Minibinder design against a phage-associated CII-like protein

Target, a phage-associated CII-like protein from Lactobacillaceae (possibly a single domain of it): MSDEGKVISFINMKGGVGKTTLTKEIGYHLATVKNLKVLLVDVDPQINLTQSVFRKFGFAPSESIAHSMEKSEETGSYRNIKVTKASIQNILNGNISNQNPTSDYTKAIVDIPNTNLSIIPDEFGLDFTNRNLNGGQLENGLYNFIYKNNLKNKFDYILIDCPPTYSSYTISALKPSDYYIIPVRPEAYSILGVNMLEEVIKQIKNENEVYFRDRSLRNLGIILSGVKENARKGIENLIEDIVSSSVLKDNNIEIFKNRFLYNPSLQSNMAYFITDGRAEKISKPNLNDLTNELLSRIKHMEGEKNE

Starting design, a minibinder of 64 residues: EFREFFAAMFRFQNALNDAADRDDDDDLEEIREEFLDRLSEFAKNFPELAVFADELRDFLRERR

Structure prediction before any mutation:
Amino acid sequence: MSDEGKVISFINMKGGVGKTTLTKEIGYHLATVKNLKVLLVDVDPQINLTQSVFRKFGFAPSESIAHSMEKSEETGSYRNIKVTKASIQNILNGNISNQNPTSDYTKAIVDIPNTNLSIIPDEFGLDFTNRNLNGGQLENGLYNFIYKNNLKNKFDYILIDCPPTYSSYTISALKPSDYYIIPVRPEAYSILGVNMLEEVIKQIKNENEVYFRDRSLRNLGIILSGVKENARKGIENLIEDIVSSSVLKDNNIEIFKNRFLYNPSLQSNMAYFITDGRAEKISKPNLNDLTNELLSRIKHMEGEKNE
Amino acid sequence: EFREFFAAMFRFQNALNDAADRDDDDDLEEIREEFLDRLSEFAKNFPELAVFADELRDFLRERR
Repeated sequence: MSDEGKVISFINMKGGVGKTTLTKEIGYHLATVKNLKVLLVDVDPQINLTQSVFRKFGFAPSESIAHSMEKSEETGSYRNIKVTKASIQNILNGNISNQNPTSDYTKAIVDIPNTNLSIIPDEFGLDFTNRNLNGGQLENGLYNFIYKNNLKNKFDYILIDCPPTYSSYTISALKPSDYYIIPVRPEAYSILGVNMLEEVIKQIKNENEVYFRDRSLRNLGIILSGVKENARKGIENLIEDIVSSSVLKDNNIEIFKNRFLYNPSLQSNMAYFITDGRAEKISKPNLNDLTNELLSRIKHMEGEKNE
Repeated sequence: EFREFFAAMFRFQNALNDAADRDDDDDLEEIREEFLDRLSEFAKNFPELAVFADELRDFLRERR
């Protein structure tokens, strides 16, 4: 079995399915409760993952934003906001040579002090960068950064939050990935979206065959999200339609036993993390069971590679 | 062109879910019909994916 870290993309071509929330919550649980080294990667230009992590741990992309955060201080945790220019855009625009690991690292990665968590953050609204980028650099830059800086030897898990669109950003996230997870909100046409996504991934693999000859990109499963512990009959009917669909069998897709349960604090507070919640009698066990299931699936699939 | 077509299909899928959530049967049927027309265009432009396009068309027709 390989001792190197695993790259996992969270992907769906629809927003509001819990993709960002699952990425940060699973990542933080792995980094804290499981004591694993975790790198989060924000590839979404809307920067929701970045905002959650920066607000939680006191980081800002500029002195102006840092000053504004300190002036609106709600707790002592915002007293000394750290400014960082680390960004995935430095990877995508060629500002990283991949030949000086220490300098390249700090241009892209923020290490969260006193934790096992790190992040490659993104920048909001950088249209000039997108318009001027070579398509190959945009799609290959993250792969090259991870490979040439040996990040799979530094981190146990690299978790990538994909944008909710079919774009070069999505391709850039999938090229370095060993696995992908599909968060799905139960809706009437959710399985149609899964079927289309599997076809998109098949096309990406075919067009980028060199990247996937020695490392397959495998579907780790569907996580049903946004459901209450006691879901209404209508929601359970939608779930049954998904579970019974031939799309899952035809594509060899499994659904996680554990659903990611609805938590209103996650909606109302971008700095909220379930693991640090004081009275989380439902969400903490739910996240723990879900994360253990994730690790069990990875262990099983890694065992298949040695056979 | 290929990516643009798939981006459009995901937009239709999202619109179908939104219309279904609202119980807006007229909007749902209009969106479904537009999606079916686009799948016909897709099959003409990408004959190698015609079987996949037929699977999606069958799915959409079964959910009437």

The site centred on a helical stretch of the target carrying the nonpolar residues L192, M196 and V200, flanked by loops bearing Y166 and Y189. Helix 1 of the binder made most of the contacts, with support from helix 3 and less from helix 2. All structures and outcomes here were computed, so they describe predicted interface quality and were never tested by experiment.

1. The mutations R to E at position 3, F to I at position 10 and Q to Y at position 13, all in helix 1, together ranked far lower than the starting design. E3 lost the arginine's salt bridge to target E139 and hydrogen bond to S168. I10 reached target T165 but gave up G193, L197 and V200, while Y13 lost the hydrogen bond to the backbone of target Y189. Any of these losses could have contributed, and the starting sequence remained the working design.

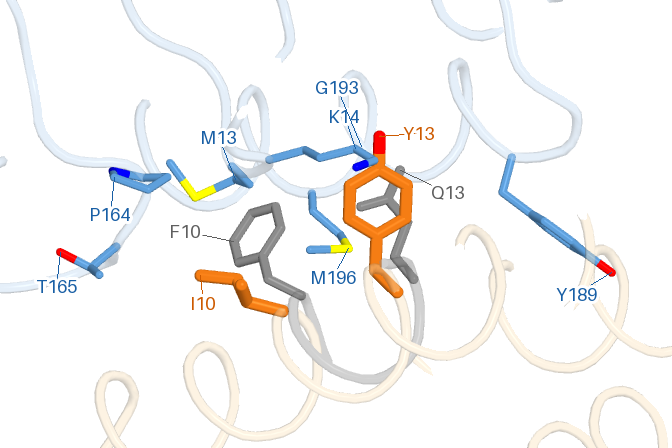
Q to Y at position 13 and F to I at position 10, with old side chains gray, new ones orange and target residues, including M13, Y189 and M196, blue. Each close-up shows one of several predicted models, with close polar atoms joined by dashes; the text counts only contacts that most of the models share.

2. Changing F to Y at position 59 was predicted to be harmless, with no clear gain. Either ring on helix 3 lay against target Y189, I191 and L192, and the added hydroxyl found no new partner. The working design was unchanged.

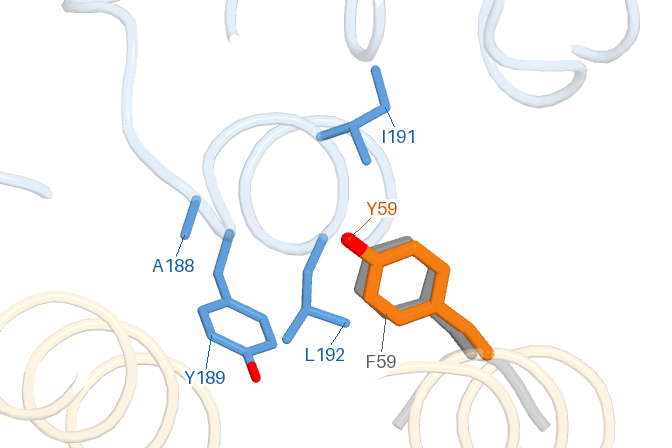
F to Y at position 59, beside target Y189, I191 and L192.

3. A variant combining N to D at position 17, E to R at position 30 and F to Y at position 59 ranked higher. In helix 1, D17 kept the hydrogen bonds to the backbone of target A188 and Y189 and added a salt bridge to K14, although a hydrogen bond to target E187 gave way to a close approach of like charges. Position 30 in helix 2 had no stable target contact before or after, and Y59 packed as the phenylalanine had. The salt bridge was a plausible source of the gain, but D17 was never tested alone. All three mutations entered the working design.

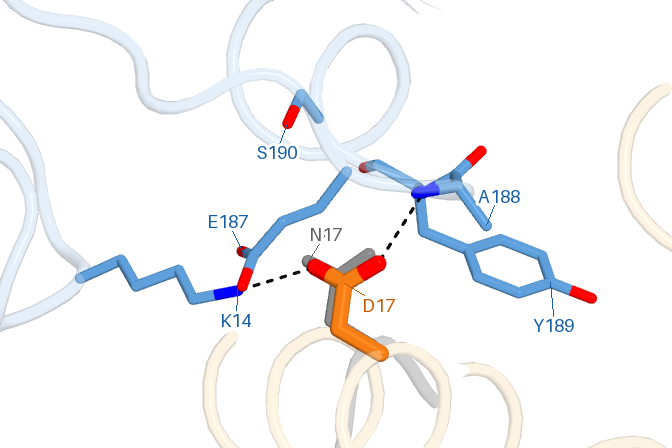
N to D at position 17, with target K14, E187, A188 and Y189.

4. With A to N at position 7, predicted affinity was higher. The alanine in helix 1 had made no lasting contact, whereas the longer asparagine rested against target Y166 and hydrogen-bonded to its backbone. A small amide seemed well suited to the accessible main chain of this loop, and N7 was carried forward.

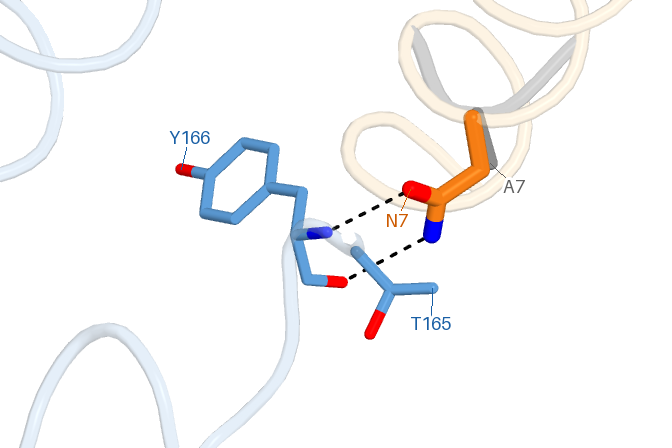
A to N at position 7, next to target T165 and Y166.

5. Pairing F to I at position 52 with R to K at position 63, both in helix 3, was predicted to be harmful. F52 had covered target N195, M196 and E199, but I52 only grazed E199. K63 preserved the hydrogen bond to the backbone of target A188 and also leaned on Y189, so the missing ring was the likelier cause. Neither mutation was kept.

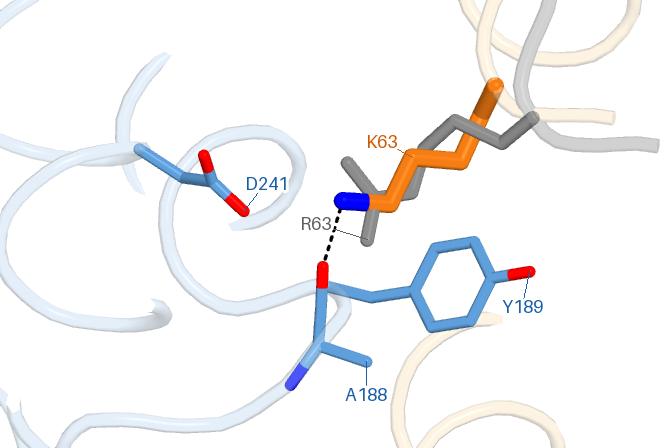
R to K at position 63, with target A188, Y189 and D241.

6. In helix 2, L to A at position 28 with F to W at position 35 gave a much lower predicted affinity. A28 lacked the leucine's borderline contact with target Y189, while W35 kept target L192 and added M196. Elsewhere, binder F52 lost target N195 and binder Y59 lost target Y189. The bulky indole or the space left by the leucine may have shifted helix 3. The variant was dropped.

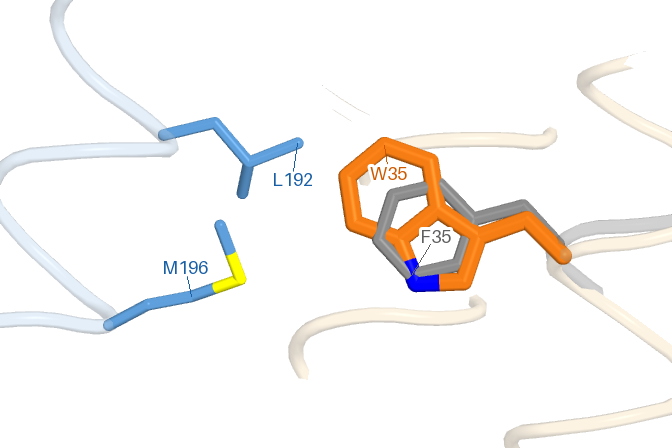
F to W at position 35, near target L192 and M196.

7. Mutating M to A at position 9 and Q to K at position 13 left the ranking about the same. A9 still touched target M196. K13 retained the glutamine's packing, but lost its hydrogen bond to the backbone of target Y189 and brought a positive charge near target K14. The contacts did not clearly explain why this cost so little. The working design stayed as it was.

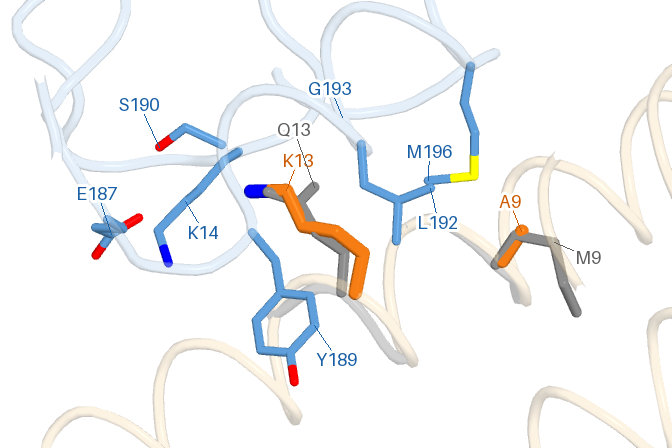
Q to K at position 13 and M to A at position 9, with target K14, Y189, L192 and M196.

8. On its own, F to I at position 52 ranked far lower than the working design. The isoleucine kept target E199 but lost N195 and M196, suggesting that a short, branched side chain could not span the helix surface as the flat ring did. The contacts left it unclear why the penalty was larger than in variant 5. F52 was retained.

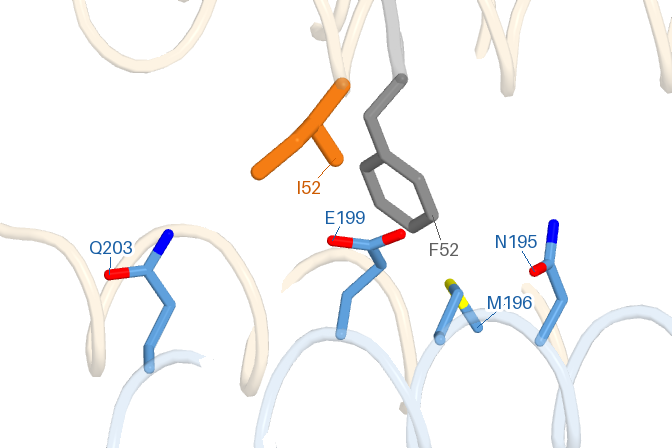
F to I at position 52, with target N195, M196, E199 and Q203.

9. Together, F to K at position 2 and M to A at position 9 were predicted to be helpful. F2, at the start of helix 1, had rested on target Y166 and Q203; K2 instead hydrogen-bonded to Q203 and formed a salt bridge with E207. A9 kept target M196, and binder loop residue L49 gained target E199 and Q203, although binder Q13 and F35 lost some packing. Lysine probably suited this polar edge of the site, but its effect was not isolated. Both mutations joined the working design.

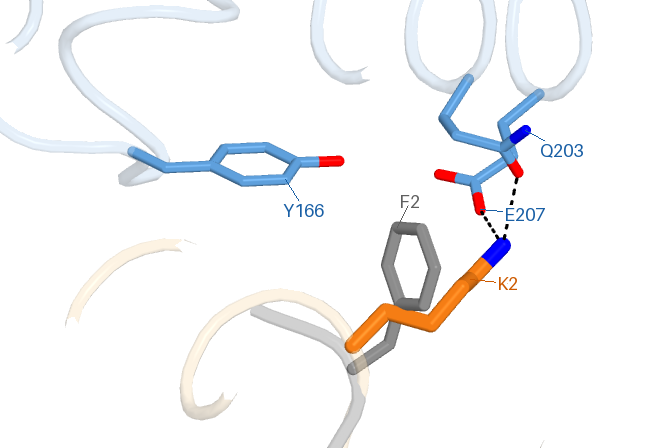
F to K at position 2, alongside target Y166, Q203 and E207.

10. Three mutations in helix 3, E to Q at position 55, L to I at position 56 and R to K at position 63, made little difference to predicted affinity. Position 55 only brushed target N195 in either form, and position 56 traded target M196 for L192. K63 kept the hydrogen bond to target A188 and added contact with Y189, while binder F52 lost target N195. These small changes may have balanced out, and none was adopted.

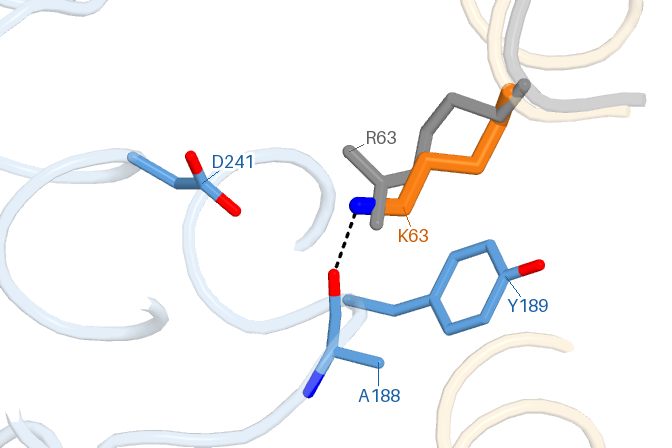
Target A188, Y189 and D241, shown with R to K at binder position 63.

11. Applied to the working design that now carried K2 and A9, F to I at position 52 ranked lower. Contact with target N195 and M196 again disappeared, and binder L49 also came away from target E199 and Q203. The ring may have helped seat the neighbouring binder loop, and it stayed in place.

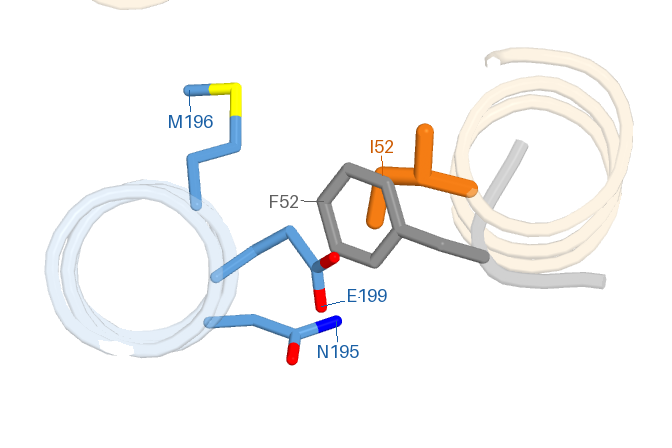
F to I at position 52, beside target N195, M196 and E199.

12. The mutation F to Q at position 6 lowered predicted affinity. In helix 1, Q6 stayed against target Y166 and V200, lost E199 and hydrogen-bonded to Q203, while binder K2 lost its own bond to that residue. One hydrogen bond thus replaced another, and a polar amide was probably a poorer cover for target V200 than the ring. F6 was kept.

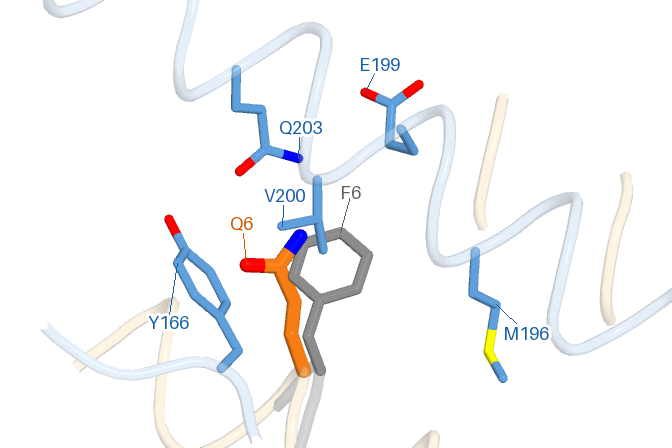
F to Q at position 6, among target Y166, E199, V200 and Q203.

13. Combining F to I at position 52 with E to Q at position 55 was predicted to be harmful. I52 once more held target E199 without N195 or M196, and Q55, like the glutamate, scarcely reached target N195. Removing that charge apparently could not make up for the ring, and the working design stood.

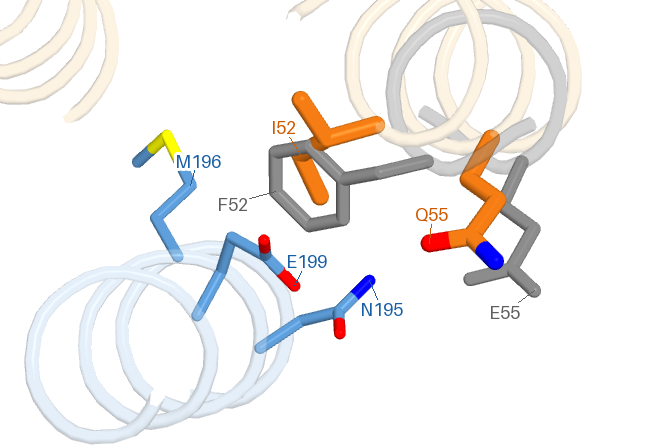
F to I at position 52 and E to Q at position 55, with target N195, M196 and E199.

14. A variant with K to Q at position 2, R to I at position 3 and F to V at position 35 ranked much lower. Q2 lost the salt bridge to target E207 and only skimmed Q203. I3 still lay on target Y166 but could not bond to E139 or S168, and V35 lost the ring's faint contact with target L192 and M196. The missing charge pairs were a likely cause, though the mutations were not separated. None was carried forward.

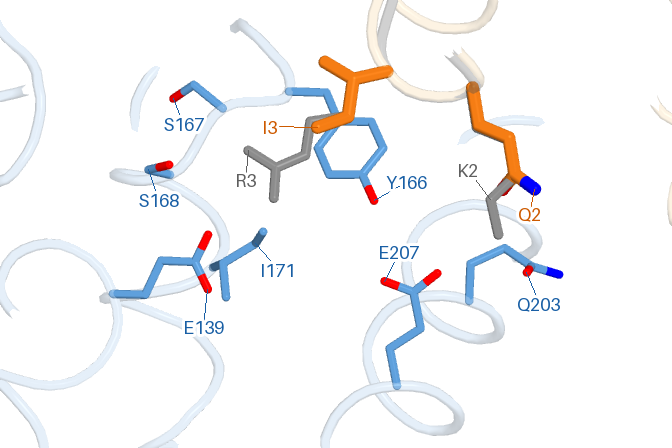
R to I at position 3 and K to Q at position 2, with target E139, Y166, S168, Q203 and E207.

Variant 9 was the best design overall and ranked far higher than the start, from which it differed by K2, N7, A9, D17, R30 and Y59. Its interface was predicted with confidence.

Final design: EKREFFNAAFRFQNALDDAADRDDDDDLERIREEFLDRLSEFAKNFPELAVFADELRDYLRERR

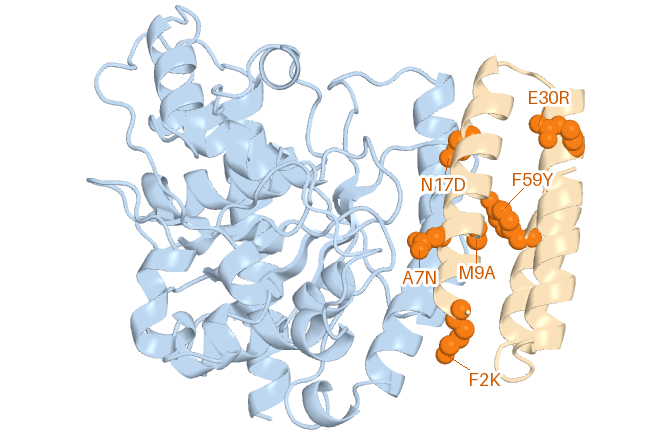
The final complex, with the target pale blue, the binder pale orange and side chains that differ from the start as orange spheres.

The predictions favored an aromatic centre on the binder: F6 against target Y166 and V200, F10 against M13, M196 and L197, F52 across N195, M196 and E199, and either F or Y at position 59 against Y189, I191 and L192. Around it they favored complementary charges, with binder K2, R3 and D17 facing target E207, E139 and K14 respectively, although the evidence for these, as for F10, came only from combined mutations. Polar side chains at binder positions 7, 13, 17 and 63 bonded to the backbone of the target's loops, and N7 was predicted to help by itself.

The clearest changes to avoid were isoleucine at binder position 52 and glutamine at position 6. The predictions also disfavored the combinations that removed R3, and tryptophan at position 35 paired with alanine at position 28.